Swapping side chains on a minibinder for FMN-dependent NADPH-azoreductase

Target, FMN-dependent NADPH-azoreductase: MNMLVINGTPRKHGRTRIAASYIAALYHTDLIDLSEFVLPVFNGEAEQSELLKVQELKQRVTKADAIVLLSPEYHSGMSGALKNALDFLSSEQFKYKPVALLAVAGGGKGGINALNNMRTVMRGVYANVIPKQLVLDPVHIDVENATVAENIKESIKELVEELSMFAKAGNPGV

Starting binder: SPDSEAYLRGLGILMKLLNKQYQKAKTVSEKLPIVKAAYNLLKLKRIYYAAKGNKAKAESLARFERDYEDQIRSLEAQQ

Predicted complex (target, then binder):
Amino acid sequence: MNMLVINGTPRKHGRTRIAASYIAALYHTDLIDLSEFVLPVFNGEAEQSELLKVQELKQRVTKADAIVLLSPEYHSGMSGALKNALDFLSSEQFKYKPVALLAVAGGGKGGINALNNMRTVMRGVYANVIPKQLVLDPVHIDVENATVAENIKESIKELVEELSMFAKAGNPGV
Amino acid sequence: SPDSEAYLRGLGILMKLLNKQYQKAKTVSEKLPIVKAAYNLLKLKRIYYAAKGNKAKAESLARFERDYEDQIRSLEAQQ
């Protein structure tokens, strides 16, 4: 099974990148890191779809059997960087594809609006978003050691296990 | 004209080949020359449309060339 992690933060030194990198390393996934994967701003012109980097994005999402989308919560939504990347994509890449959502928030009650925003966009591209989702607060990220805190590791494992289950159900082995 | 159509078709074939090569490439050193080649083909296409008086298409391609220029700068920064 080919799993893809998309780090939706534009920040190279943010908590979202730490969480995305943790999952990608632990489960040996492909990783698209939007803090490093440079895309133009989507402008709606047909020519942009022919940019080699955009074609690479499309191919890697198409190739994935399951996707983990991570985003910081910016202004009650996903990051602009993630939304821009998703605007180059469509149901051609996402239709029936299992997707797990993870938001990285500042603490308190944050994160759920970004998850809802991402879920709405994933419905718009016909993705199969799994029921389980996560919000990671600052207490869940060990910035000094560039990893997640022990108290969230089981929840992340459960998220990835449910995602894997939906990926296998939609693409059964022979 | 048949010569004009053959020219544009040839550019399109070359761009498709470059895309295939790009998708197989794994490193910055492999990708950079392919992206530079694609950028040059795009410039030839813009020059063609400018010469034919199709200003709207030439301007659209000029905007798209800037996307390629940014991609080249990004790859060069990763060396």

All structures and outcomes here were computed, so statements about binding reflect predicted interface quality, untested by experiment.

The first mutant of the binder, F64N+Q71E, came out behind the starting design in the prediction. On the binder's third helix, F64 had rested against target E47, Q48, E50 and L51. The smaller N64 still touched L51 and hydrogen-bonded to the E47 backbone. Binder E71 stayed against target K53 but lost glutamine's contact with L51 and its hydrogen bond to the V38 backbone, which a carboxylate cannot donate. Either swap could have been responsible.

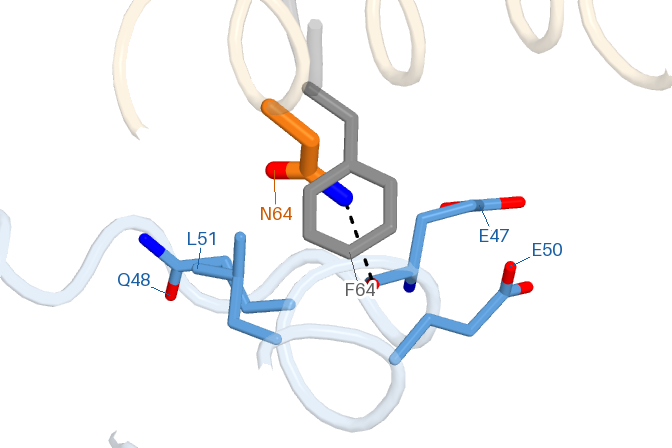
F64N beside target E47, Q48, E50 and L51, with the old side chain gray, the new one orange and target residues blue. In every panel, a dashed line is a polar contact in that particular model; the text counts only contacts that most of the models share.

Y22H+Y68W was predicted to destabilize the complex greatly. On the first helix, H22 still touched target L52 and E56 but lacked tyrosine's hydrogen bond to E56, perhaps because histidine is shorter. Binder W68 added target E50 to the tyrosine's contacts with L51 and L52, while hydrogen bonds to target E47 and Q48 disappeared elsewhere. The bulkier ring may have disturbed the third helix's fit.

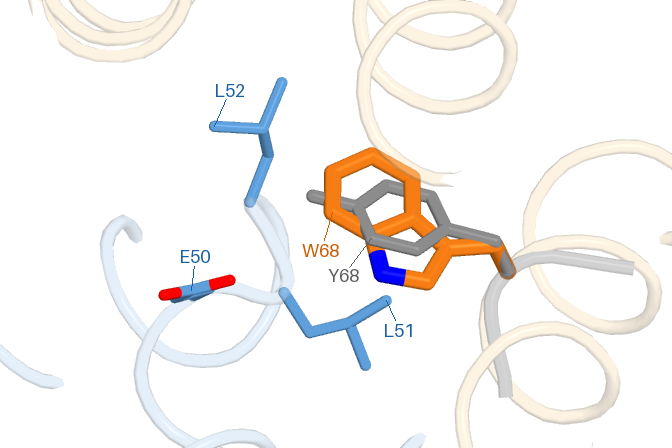
Y68W near target E50, L51 and L52.

Q23F+A38F was far less likely to bind, by the model. Binder Q23 had lain against target E56 and Q59, and A38, on the second helix, had only grazed target L52. Large rings may have crowded these spots, but the mutant could not be placed reliably enough to tell.

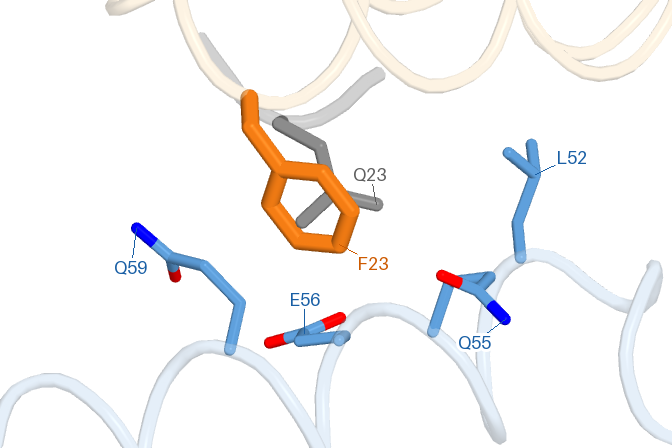
Q23F with target L52, Q55, E56 and Q59.

Y22R+Q71E also fell far behind in the prediction. It gave up the binder tyrosine that lay against target L52 and hydrogen-bonded to E56, along with the glutamine that bonded to the target's V38 backbone. Arginine could in principle pair with E56, but no trustworthy arrangement of the complex emerged.

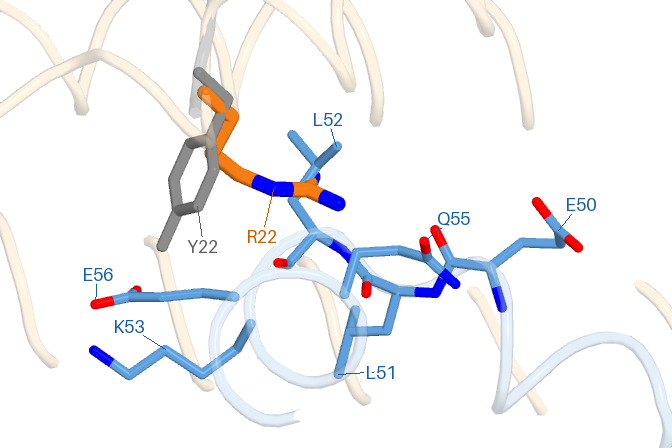
Y22R laid onto the earlier design's pose, with target L52, K53, E56 and their neighbours.

A38Y+F64K was predicted to destabilize the complex severely. Binder Y38 leaned on target L52, and K64 kept contact with target E47 and formed a salt bridge with E50. However, K64 no longer touched Q48 or L51, the salt bridge from binder K57 to target E47 broke, and binder K31 sat near the like-charged target R60. These costs apparently outweighed the gains.

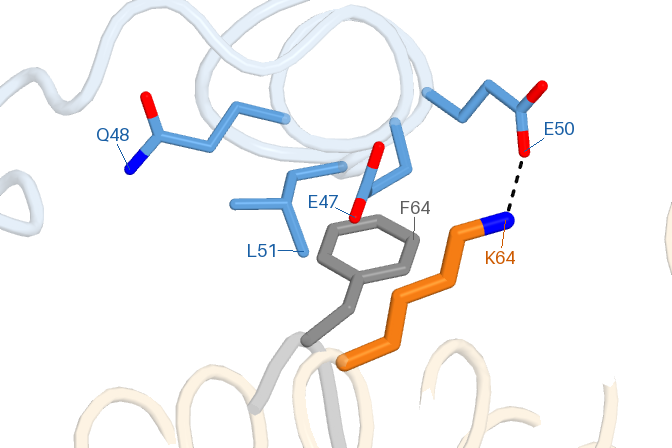
F64K among target E47, Q48, E50 and L51.

M15N+I47K came out ahead in the prediction and became the best design so far. Neither binder position, on the first and second helices respectively, touched the target steadily before or after, so the contacts did not explain the gain. Both swaps replaced hydrophobic side chains with polar ones, and both were carried forward.

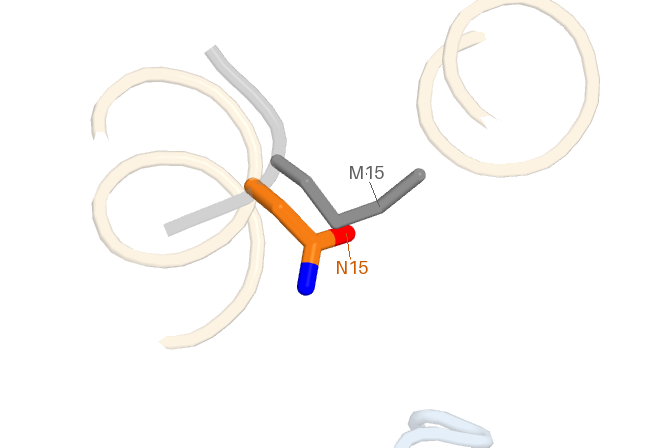
M15N, with no target residue close enough to be drawn.

N19V+K57Y was much less likely to bind than the best design so far, by the model. Binder N19 had touched target L52, and K57 had formed a salt bridge with target E47 in the starting design. Valine is poorly suited to helices and tyrosine lacks lysine's charge, but with the mutant's placement uncertain, these remained only possible causes.

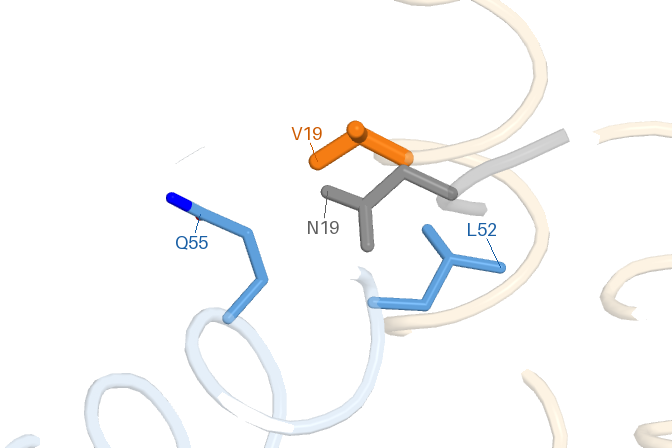
N19V beside target L52 and Q55.

For Q23E+Y68F, the prediction was a strongly destabilized complex. Binder Q23 had touched target E56, where a glutamate might be repelled. Binder Y68 had covered target L51 and L52 and hydrogen-bonded to the L52 backbone, a bond that phenylalanine's side chain cannot make. The model found no dependable pose in which to check either explanation.

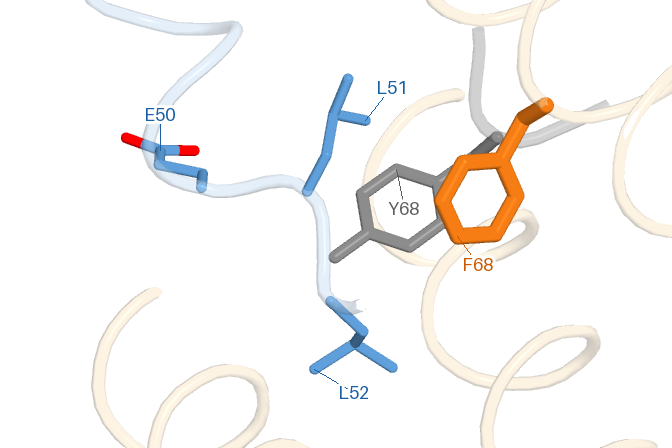
Y68F next to target E50, L51 and L52.

N19I+F64L ended far behind in the prediction. Binder I19 kept target L52 and added Q55, while L64 held target Q48 and L51 but let go of E47 and E50. Elsewhere, binder K45 gained a salt bridge to target E50, but K31 lost its bridge to target E56 and D67 its hydrogen bond to target Q48. The contacts did not clearly account for so large a drop.

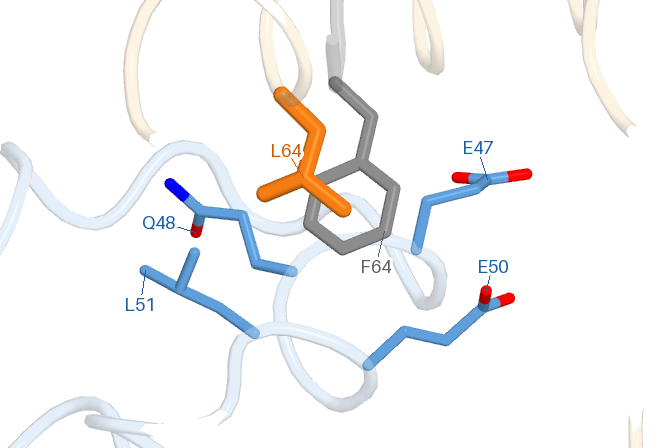
F64L with target E47, Q48, E50 and L51.

F64N+D67F was predicted to stabilize the complex and became the best design so far. Binder D67 had touched target P40 and L51 and hydrogen-bonded to Q48. F67 instead spread across V38, L39, P40, L51 and K53, a largely nonpolar patch that plausibly suited a ring better than a carboxylate. Binder N64 again traded phenylalanine's broad contact for a hydrogen bond to the target's E47 backbone, keeping L51. Binder K45 paired with target E50, and Y22 reached target K53, although Y22 and K31 lost their polar bonds to E56.

F64N had earlier come out behind alongside Q71E, so its own contribution remained uncertain. Both new swaps were carried forward.

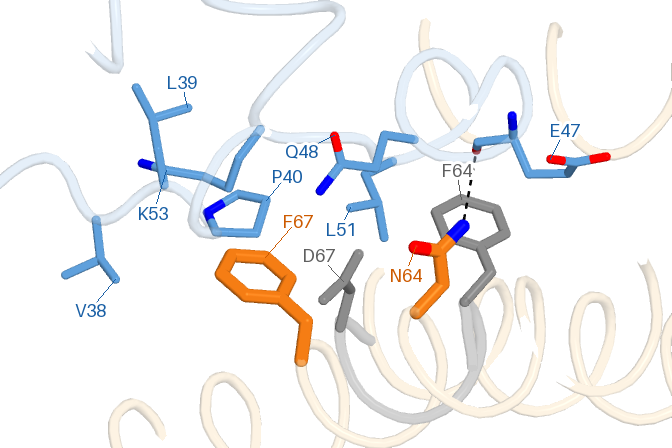
F64N+D67F against target V38, L39, P40, E47, Q48, L51 and K53.

R63K+F67I was less likely to bind than this new best, by the model. On the third helix, K63 preserved arginine's salt bridge to target E45. Binder I67 kept target P40 and L51 but fell short of V38, L39 and K53. The reduced coverage was the likelier cause, suggesting that being hydrophobic was not enough at this position.

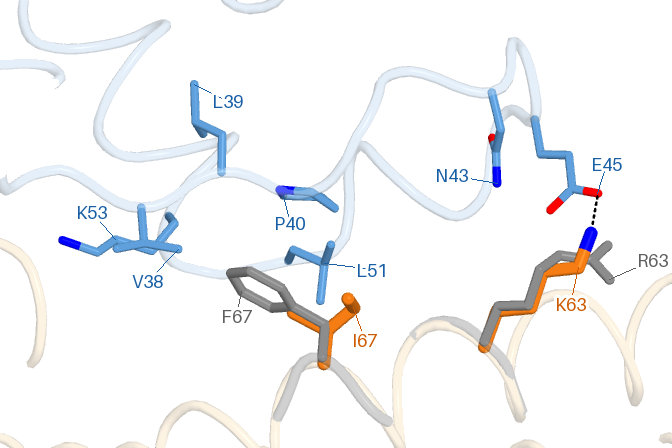
R63K+F67I with target V38, L39, P40, E45, L51 and K53.

K45S+F67K was predicted to destabilize the complex sharply. On the second helix, the short, neutral S45 lost lysine's salt bridge to target E50. Binder K67 retained only target P40 from the ring's patch, and Y22 slipped off target K53. Losing a charge pair while putting a charge beside a nonpolar surface probably compounded the harm.

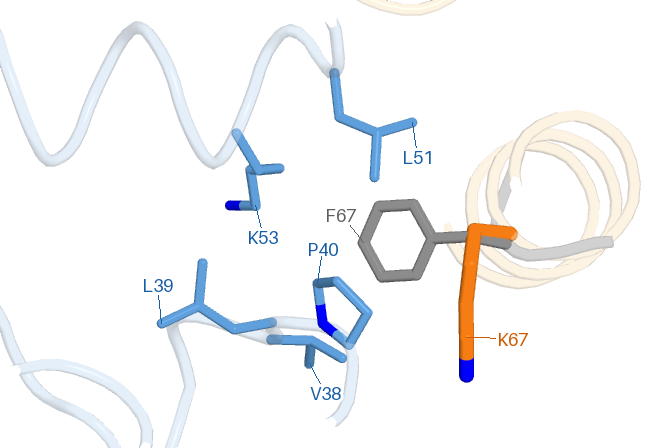
F67K near target V38, L39, P40, L51 and K53.

F67V+Q71W came out behind in the prediction. The small V67 reached only target P40. One helical turn along, binder W71 kept glutamine's contact with target K53 and added L52, while Y22 exchanged its contact with K53 for a hydrogen bond to target E56. A ring at 71 apparently could not make up for the one removed at 67.

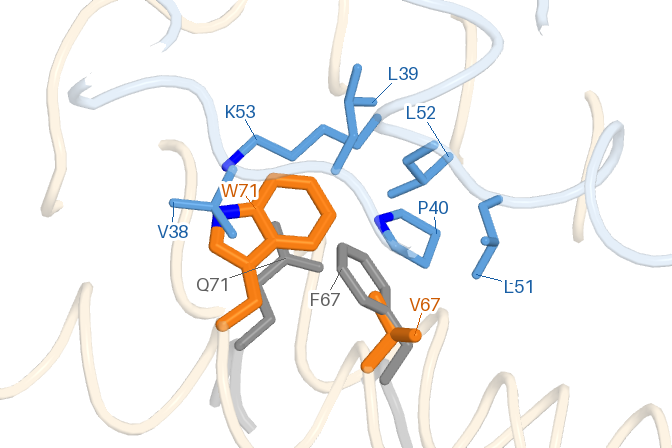
F67V+Q71W with target V38, L39, P40, L51, L52 and K53.

K57L+L61V was about as likely to bind as the best design so far, by the model, and was not kept. By now binder K57 only brushed target E47, as did L57. Binder V61 touched E47 just as leucine had. Although binder S60 lost its hydrogen bond to E47, this edge of the interface seemed tolerant.

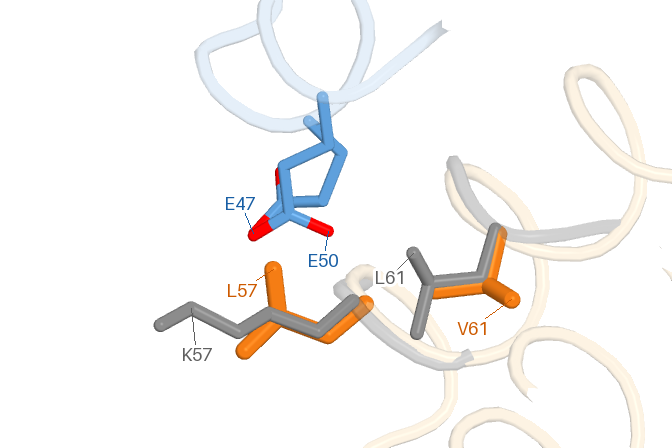
K57L+L61V near target E47 and E50.

K45N+N64F landed far behind in the prediction. Binder N45 made no lasting contact, so the salt bridge to target E50 vanished. The restored F64 touched target E47, Q48 and L51 but lacked asparagine's backbone hydrogen bond, and binder S60 lost hold of E47. Since F67 was still present, its ring evidently could not offset these combined losses.

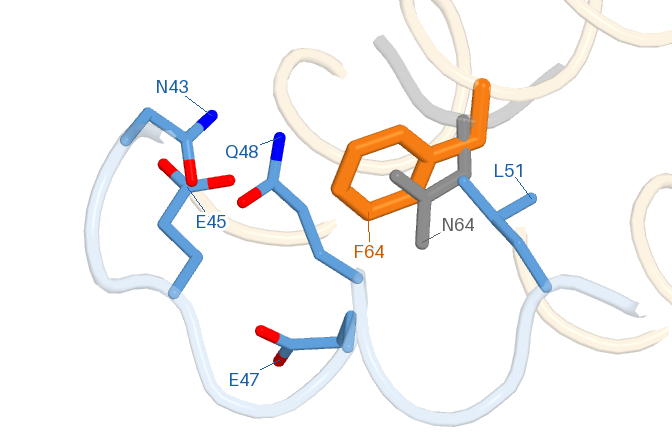
N64F beside target E45, E47, Q48 and L51.

The best design overall therefore carried M15N+I47K+F64N+D67F. It came out far ahead of the start in the prediction, with a confidently modelled interface. In that final model, binder N15 hydrogen-bonded to the target's E50 backbone, a contact not seen steadily when the swap was introduced.

Final binder: SPDSEAYLRGLGILNKLLNKQYQKAKTVSEKLPIVKAAYNLLKLKRKYYAAKGNKAKAESLARNERFYEDQIRSLEAQQ

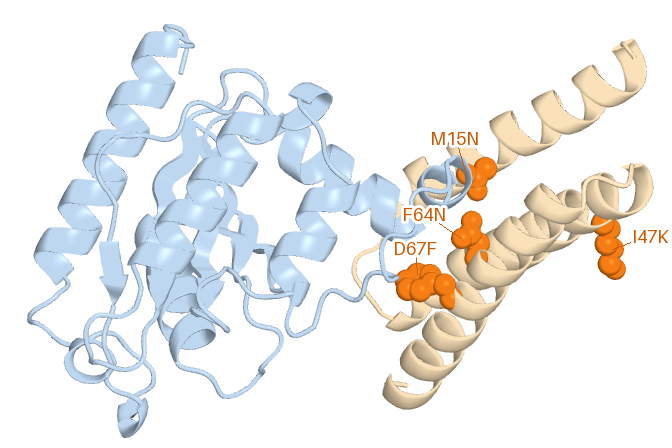
The whole final complex, with the target pale blue, the binder pale orange and side chains that differ from the start as orange spheres.

Because swaps came in pairs, the preferences at single positions were inferences. The predictions favored a nonpolar core, with a broad ring at binder position 67 over target V38, L39, P40, L51 and K53, and tyrosines at 22 and 68 around target L52, the latter bonding to its backbone. Around that core they favored positive side chains at binder 45 and 63, facing target E50 and E45, and, alongside F67, an asparagine at 64 to bond to the E47 backbone. Neutral amides at binder 19, 23 and 71 and the small A38 were retained, while 57 and 61 appeared to allow some freedom.

The predictions disfavored mutants with a smaller or charged replacement for binder F67, a neutral residue at 45, a substitute for either interface tyrosine, bulk at 38, or glutamate at 23 or 71.